Mutating a nanobody against an ABM domain protein

The target is an ABM domain-containing protein from Actinomycetes.

Target sequence: MTSAGSNEGGTVLELVVFRAKEGVTRERLLGTVDAVSEWARAQPGFVSRDLTYDAAGDRWVEMIWWTSTADAEASVKAAETSDLCAPMFALIDPESMLFLHGVPQIERVVA

Starting nanobody, numbered sequentially along the chain: QVQLQESGGGLVQAGGSLRLSCAASGRTSSINSMGWFRKAPGKEREFVAAINLLVDTTYYADSVKGRFAFSRDNAKNTVYLQMNSLKPEDTAVYYCVASNFPYRPLLSEEDVDYWGQGTQVTVSS

This is the structural model for those sequences.
Amino acid sequence: MTSAGSNEGGTVLELVVFRAKEGVTRERLLGTVDAVSEWARAQPGFVSRDLTYDAAGDRWVEMIWWTSTADAEASVKAAETSDLCAPMFALIDPESMLFLHGVPQIERVVA
Amino acid sequence: QVQLQESGGGLVQAGGSLRLSCAASGRTSSINSMGWFRKAPGKEREFVAAINLLVDTTYYADSVKGRFAFSRDNAKNTVYLQMNSLKPEDTAVYYCVASNFPYRPLLSEEDVDYWGQGTQVTVSS
């Protein structure tokens, strides 16, 4: 039984908000993005990834959908040793980070 | 803005046990990793134990593995370090540490975002 009627398959949102370290340009951070996507596509339960930038707050918003909380949590552990993720992680101001996993409370509303 | 407050230190004979506590306050929802470092006289601060709070993975220095155990009380934003089979070499000031960053365990000082003030542990022979 599908609860949401969604065609995406994702059941858990990983939301990450962060600032880059002082002196890191938008272009430099974007140079690390493809490697992280390559890593993410290989992880069990990966559904999708969006990365956006909030110019007013000079901060990045990462949204990754996973098929389960277990898969999302396993990805955090796997990222710990990933050579593909390490260049991006090195550019993040770790104190600035907000990290959470959200579980959908409504069916996805589409146009 | 996170504050860390340690307690539970003291004087104990070799072979004895102590339990350290660390209570976090302030913006605690941002904390994703916690741990302990220690500073012995004449030595640099060194890693003791850490936990990734998202996935409950624990890490221990080789010198304490099997003797020290990490635990937590999620309702109180508090972590504990149970220290058994204590040795004189364990004498140090123990610091609670925390980080917002969940992708790297707190194994070195450069990974630490927040430091407690420390609690003295003294192990007599």
């Amino acid at each position: 039984m599908t609860s949401a009627g969604s065609n995406e398959g994702g059941t858990v949102l990983e939301l990450v908000v962060f600032r880059a370290k002082e002196g890191v340009t938008r272009e430099r951070l974007l140079g690390t993005v493809d490697a992280v996507s390559e890593w993410a596509r290989a992880q069990p339960g990966f559904v999708s990834r969006d990365l956006t930038y909030d110019a007013a707050g000079d901060r990045w918003v990462e949204m990754i959908w996973w098929t389960s909380t277990a898969d999302a949590e396993a990805s955090v552990k796997a990222a710990e040793t990933s050579d593909l993720c390490a260049p991006m992680f090195a550019l993040i101001d770790p104190e600035s980070m907000l990290f959470l996993h959200g579980v959908p409370q409504i069916e996805r509303v589409v146009a | 803005q996170v504050q860390l407050q340690e307690s539970g230190g003291g004087l104990v004979q070799a072979g004895g046990s102590l339990r350290l506590s660390c209570a976090a306050s302030g913006r605690t929802s941002s904390i994703n990793s916690m741990g302990w470092f220690r500073k012995a006289p004449g030595k640099e601060r060194e890693f003791v134990a850490a936990i990734n709070l998202l996935v409950d993975t624990t890490y221990y220095a080789d010198s304490v593995k099997g003797r020290f155990a990490f635990s937590r009380d999620n309702a109180k934003n508090t972590v504990y370090l149970q220290m058994n089979s204590l040795k004189p070499e364990d004498t140090a000031v123990y610091y609670c540490v925390a980080s917002n960053f969940p992708y790297r365990p707190l194994l070195s000082e450069e990974d630490v975002d927040y430091w407690g003030q420390g609690t003295q542990v003294t192990v007599s022979s």

All the complexes here are computer models, and every binding outcome is predicted from them rather than measured.

Problem. The reference is the best design so far, initially the starting nanobody. Would mutating its Tyr103 to Glu and Asp113 to Asn change predicted binding?

Solution. Yes, it becomes far weaker. Binder Tyr103, in the CDR3 loop, hydrogen-bonds to target Glu14 and lies against target Val76, Ala79, Phe89, Met97 and Phe99. Glutamate plausibly suits this greasy patch poorly. Binder Asp113 sits by the like-charged target Glu95, but no reliable binding arrangement emerges to show what neutralizing it does.

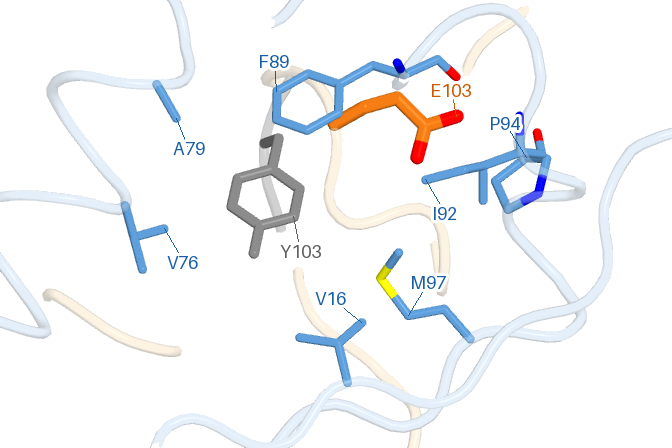
Tyr103 to Glu, overlaid on the earlier pose near target Val76, Phe89 and Met97, with the old side chain gray, the new one orange and target residues blue. Dashes in these pictures mark polar contacts in a single prediction; the text goes by what most predictions agree on, which may be fewer bonds.

Problem. Where does a variant with Asn100 to Gln and Tyr103 to Phe stand in predicted binding?

Solution. Far behind the reference, with no dependable pose. Phenylalanine lacks the hydroxyl for bonding to target Glu14, while glutamine lengthens a CDR3 side chain that hydrogen-bonds to the backbone of target Glu95. Either small change could be responsible.

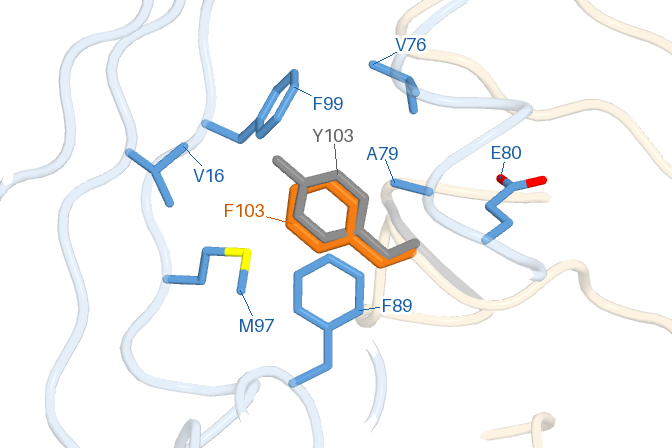
Tyr103 to Phe, with target Val76, Phe89, Met97 and Phe99.

Problem. Are Tyr59 to Leu, Asn100 to Val, Tyr103 to Leu and Asp113 to Asn tolerated together?

Solution. No, much predicted affinity is lost and the pose is uncertain. Binder Tyr59, in CDR2, hydrogen-bonds to target Glu80. The new side chains at 59, 100 and 103 cannot form hydrogen bonds, which may outweigh any relief of repulsion at 113.

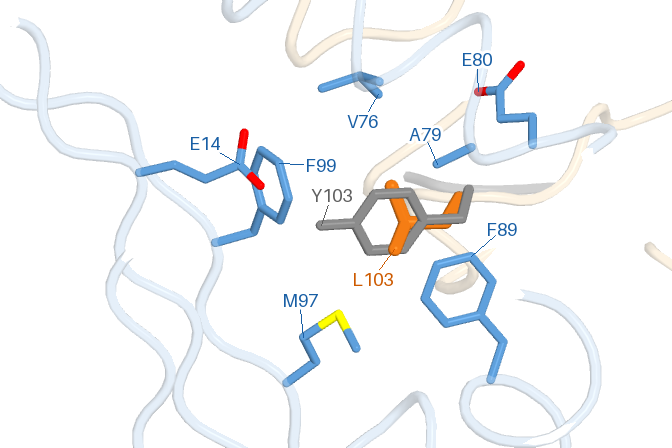
Tyr103 to Leu, with target Glu14, Val76, Phe89 and Phe99.

Problem. Weaker or stronger: the binder with Asn32 to Asp, Tyr59 to Thr, Pro105 to Lys and Asp113 to Tyr?

Solution. Much weaker in the prediction, which finds no settled pose. Threonine may be too short to reach target Glu80, against which binder Pro105 also rests. Aspartate adds charge in CDR1 near target Phe99, and tyrosine adds bulk by target Glu95. Their effects cannot be separated.

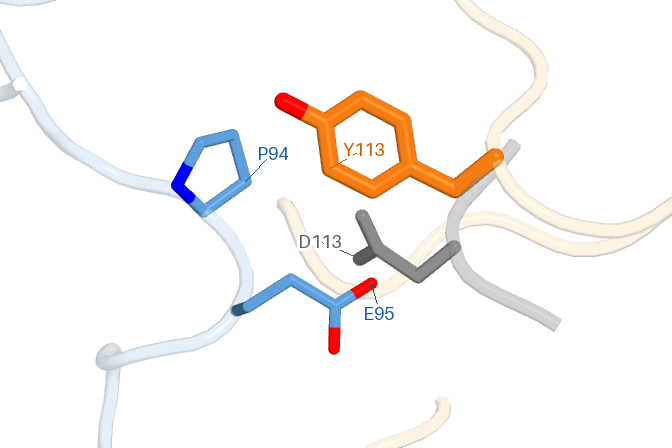
Asp113 to Tyr, with target Pro94 and Glu95.

Problem. Is the variant with Phe101 to Tyr, Pro102 to Gly, Pro105 to Ala and Tyr114 to Gly a weaker or stronger partner?

Solution. Far weaker, the model suggests, and it cannot be placed reliably. Binder Phe101 nestles among target Phe89, Ile92, Pro94 and Met97, where a hydroxyl may be unwelcome. Binder Pro102 contacts target Met97 and Phe99, while Tyr114 only grazes target Glu95. Removing both prolines probably loosens CDR3.

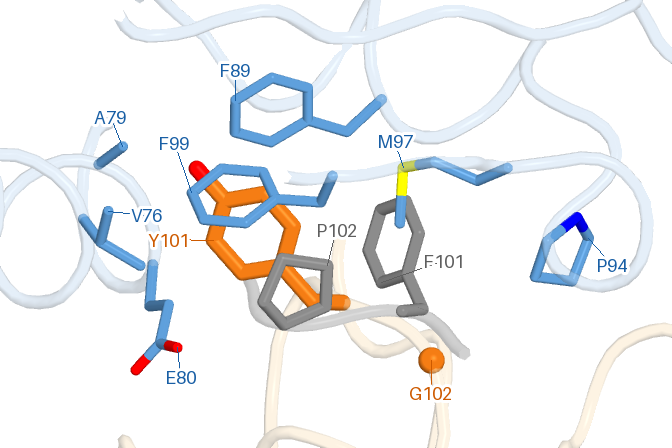
Phe101 to Tyr and Pro102 to Gly, with target Phe89, Pro94, Met97 and Phe99.

Problem. If built, would a variant with Leu54 to Ile, Val55 to Ile, Phe101 to Gln and Arg104 to Lys beat the reference?

Solution. Probably not; it is predicted to fall far short, without a credible pose. In CDR2, Leu54 contacts target Val76 and Phe99, and Val55 contacts target Glu73. Binder Arg104 just brushes target Glu80. Those three mutations are conservative, so the likeliest suspect is polar glutamine replacing the ring at 101.

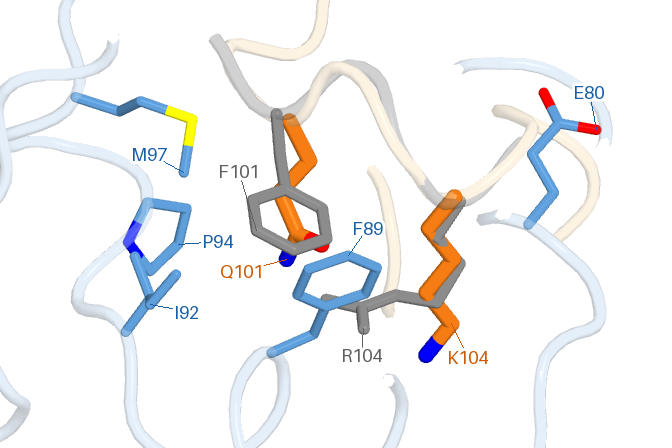
Phe101 to Gln and Arg104 to Lys, with target Glu80, Phe89, Ile92 and Met97.

Problem. Would Leu54 to Arg with Asp111 to Tyr leave the binder holding the target any differently?

Solution. Yes, more strongly by prediction, and this variant becomes the reference. Arg54 gives up target Val76 but still lies against target Phe99 and now hydrogen-bonds to its backbone. Binder Val55 picks up target Val76, and binder Asn52 bonds to target Glu80. Neither residue at 111, in CDR3, makes a lasting contact, so the contacts point to CDR2, though neither mutation is isolated.

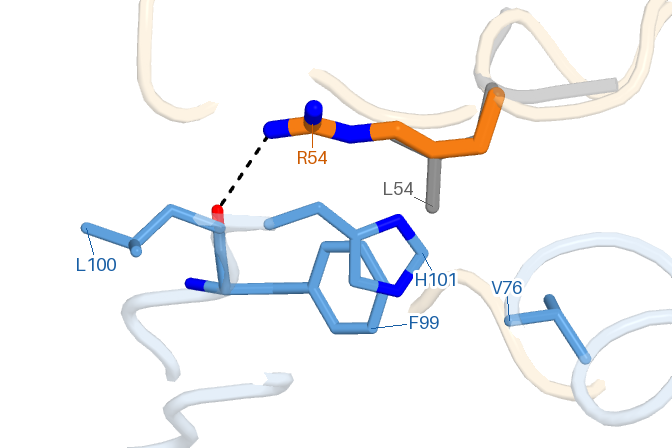
Leu54 to Arg, with target Val76, Phe99 and His101.

Problem. Where does Tyr103 to Trp with Tyr114 to Arg place the binder?

Solution. Behind the reference in predicted binding. Trp103 keeps the hydrophobic contacts, adds target Val16 and makes a backbone-to-backbone hydrogen bond with target Glu80. Arg114 turns packing against target Glu95 into a salt bridge. However, the bond to target Glu14 disappears, as does binder Asn100's bond to the target backbone, and these losses seem to outweigh the gains.

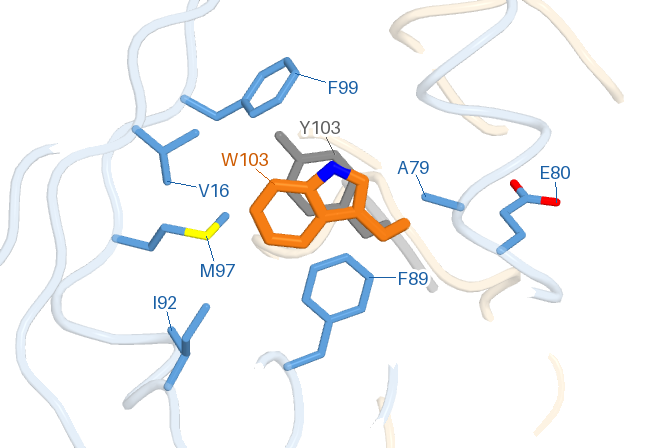
Tyr103 to Trp, with target Val16, Glu80, Phe89 and Phe99.

Problem. Can the binder take Asn100 to Leu and Arg104 to Gln without losing affinity?

Solution. No, predicted affinity drops sharply and the pose becomes unreliable. Leucine is about asparagine's size but cannot hydrogen-bond to the backbone of target Glu95. That seems the likelier cause, although glutamine also removes a positive charge near target Glu80.

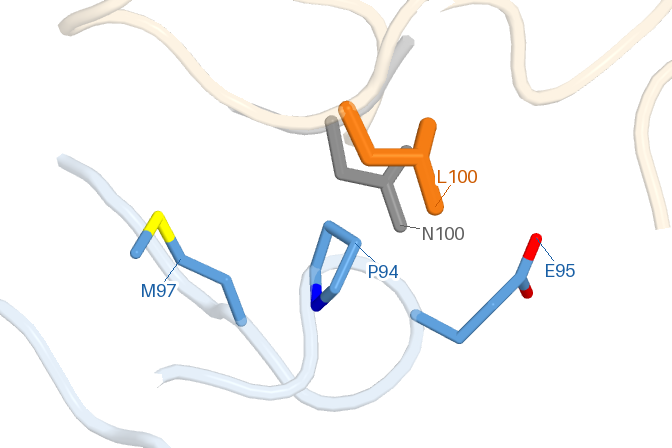
Asn100 to Leu, with target Pro94, Glu95 and Met97.

Problem. Weaker or stronger: Arg54 to Lys with Val55 to Thr?

Solution. Neither; predicted binding is about the same, and the reference stays. Lys54 still rests on target Phe99 but loses the backbone bond, while Thr55, shaped like valine, retains target Glu73 and Val76. Binder Asn52 lets go of target Glu80, and binder Thr57 settles against target Lys77. Arginine's hydrogen bond therefore looks dispensable.

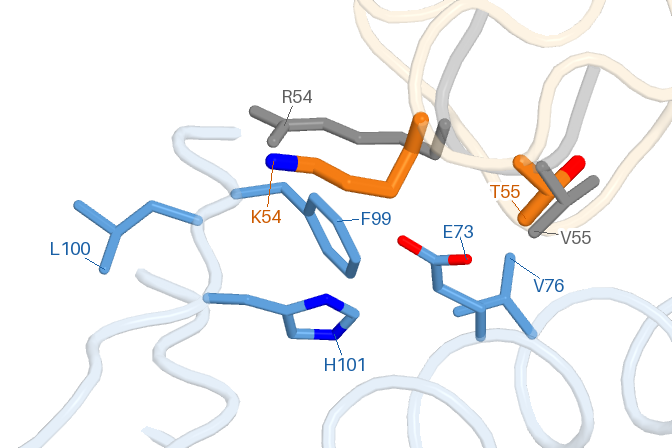
Arg54 to Lys and Val55 to Thr, with target Glu73, Val76 and Phe99.

Problem. Do Val55 to Ile, Tyr59 to Leu, Asn100 to Lys and Arg104 to Ile make a weaker or stronger partner?

Solution. Much weaker, it appears from the model, with no trustworthy pose. Leu59 cannot bond to target Glu80, and Lys100 is probably too long to copy asparagine's backbone bond. The isoleucines add bulk near target Val76 and remove charge near target Glu80, with unknown effect.

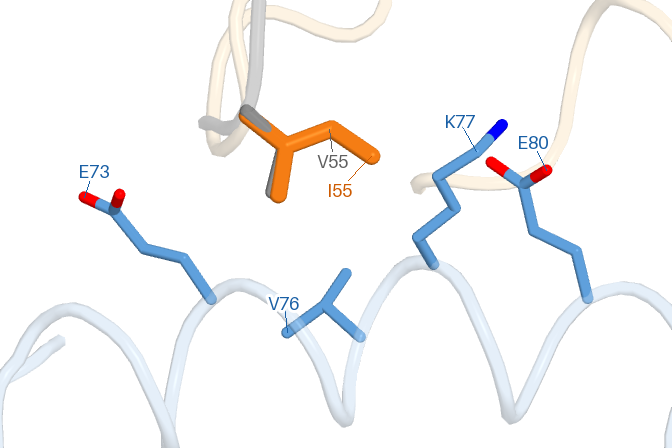
Val55 to Ile, overlaid on the earlier pose beside target Glu73, Val76 and Lys77.

Problem. Would a binder made with Thr57 to Ser and Asp113 to Ala outdo the reference?

Solution. Most likely, yes. It is predicted to bind far better and becomes the reference. In CDR2, Thr57 only skimmed target Lys77, whereas Ser57 hydrogen-bonds to target Glu80. Ala113 keeps contact with target Glu95 without aspartate's repulsion. Binder Val55 gains target Lys77, Tyr59 presses against target Glu80, and Asn100 adds a bond to the backbone of target Met97, although Asn32 leaves target Phe99. Both mutations plausibly help.

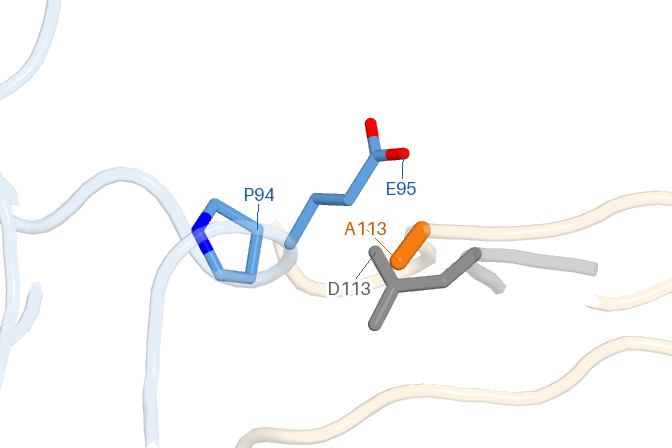
Asp113 to Ala, with target Pro94 and Glu95.

Problem. Would Arg54 to Met and Pro105 to Ile alter predicted binding?

Solution. Yes, they weaken it greatly. Met54 lies on target Phe99 and His101 without the backbone bond, and Ile105 loses proline's contact with target Glu80. Binder Asn32 gains a bond to the backbone of target Phe99, but Ser57 and Tyr103 lose theirs to target Glu80 and Glu14. Since the lysine variant managed without arginine's bond, a CDR3 reshaped by losing proline is the likelier explanation.

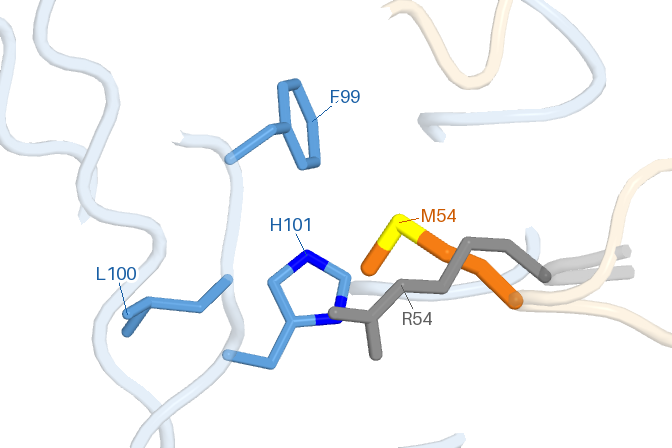
Arg54 to Met, with target Phe99, Leu100 and His101.

Problem. Where does the variant with Val55 to Thr and Tyr59 to Glu stand?

Solution. Far behind the reference in the prediction. Thr55 slips off target Val76 and Lys77, only grazing Glu73. Glu59 loses tyrosine's bond and packing with target Glu80. Binder Arg54 gains a bond to target His101, but Ser57 loses its bond to target Glu80. Thr55 was tolerated earlier, so repulsion between binder Glu59 and target Glu80 is the stronger suspect.

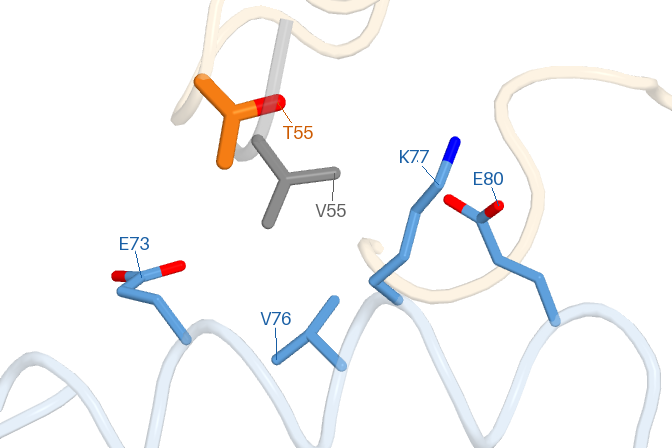
Val55 to Thr, with target Glu73, Val76, Lys77 and Glu80.

Problem. Is affinity preserved with Ser57 to Trp and Asn100 to Asp?

Solution. No, the predicted loss is large, and no convincing pose remains. Tryptophan may crowd the spot where serine bonds to target Glu80. Aspartate cannot donate hydrogen bonds to the backbone of target Glu95 or Met97 as asparagine can, and it brings negative charge close to that glutamate.

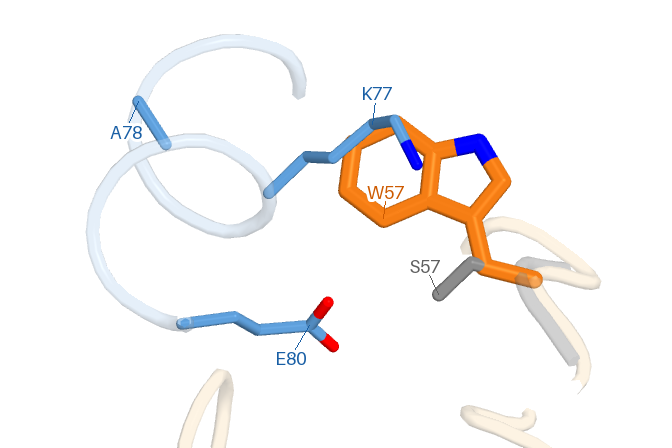
Ser57 to Trp, overlaid on the earlier pose beside target Lys77, Ala78 and Glu80.

Problem. Weaker or stronger: Ser57 to Gly with Phe101 to Arg?

Solution. Far weaker as modeled, with the binder's position unresolved. Glycine removes the hydroxyl that bonds to target Glu80. Arginine puts a charge among target Phe89, Ile92, Pro94 and Met97, probably the greater cost.

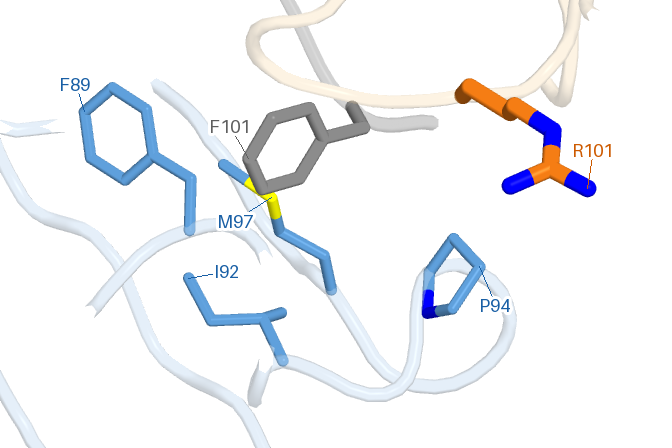
Phe101 to Arg, with target Phe89, Ile92, Pro94 and Met97.

Problem. Is the variant with Arg54 to Ile, Val55 to Thr, Ser99 to Gly and Leu107 to Lys a weaker or stronger partner?

Solution. Stronger, the prediction suggests, and it becomes the reference. Ile54 trades the backbone bond for hydrophobic contact with both target Val76 and Phe99. Thr55 keeps target Val76 and Lys77 but leaves Glu73. In CDR3, position 99 loses a faint touch on target Pro94, and 107 has no stable contact before or after. Binder Asn52 and Ser57 lose their bonds to target Glu80, while Tyr59 gains one to target Lys77, Asn32 returns to target Phe99, and Tyr111 meets target Pro94. No single mutation can be credited.

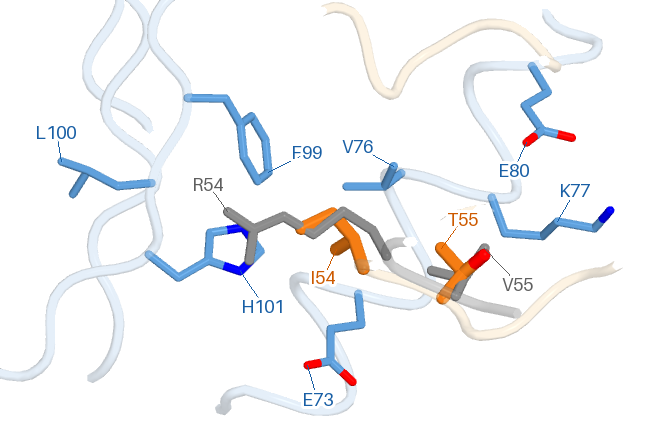
Val55 to Thr and Arg54 to Ile, with target Val76, Lys77 and Phe99.

This last variant is the best overall, with a confidently modeled interface and far better predicted binding than the start. It carries Ile54, Thr55, Ser57, Gly99, Lys107, Tyr111 and Ala113.

Final sequence: QVQLQESGGGLVQAGGSLRLSCAASGRTSSINSMGWFRKAPGKEREFVAAINLITDSTYYADSVKGRFAFSRDNAKNTVYLQMNSLKPEDTAVYYCVAGNFPYRPLKSEEYVAYWGQGTQVTVSS

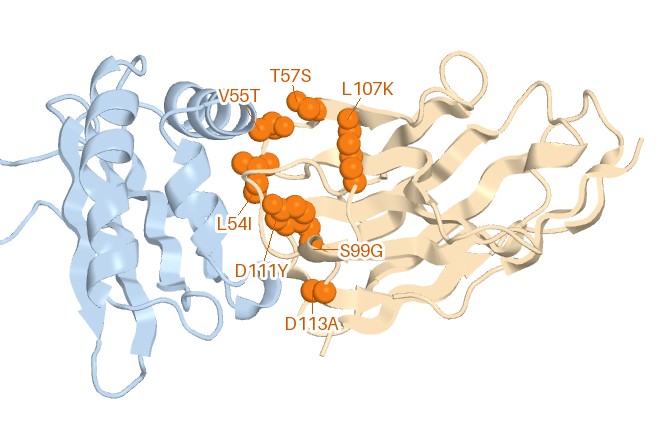
The final complex, with the target pale blue, the binder pale orange and side chains that differ from the start as orange spheres.

The predictions favor a binder whose CDR3 fills the target's hydrophobic patch: Phe101 against target Phe89, Ile92, Pro94 and Met97, and Tyr103 against target Val76, Ala79 and Phe99 while bonding to target Glu14. They also favor Asn100 for bonding to the target backbone, and prolines at 102 and 105, probably for loop shape. Every variant altering one of these fared worse, though always with other mutations present.

In CDR2, they favor a side chain at 54 that lies on target Phe99, valine or threonine at 55, a small hydroxyl-bearing residue at 57, and Tyr59 bonding to target Glu80 and Lys77. Near target Glu95, small, neutral alanine appears to suit binder position 113. They argue against charge in the hydrophobic patch, bulk at 57, and acidic side chains facing target Glu80 or Glu95.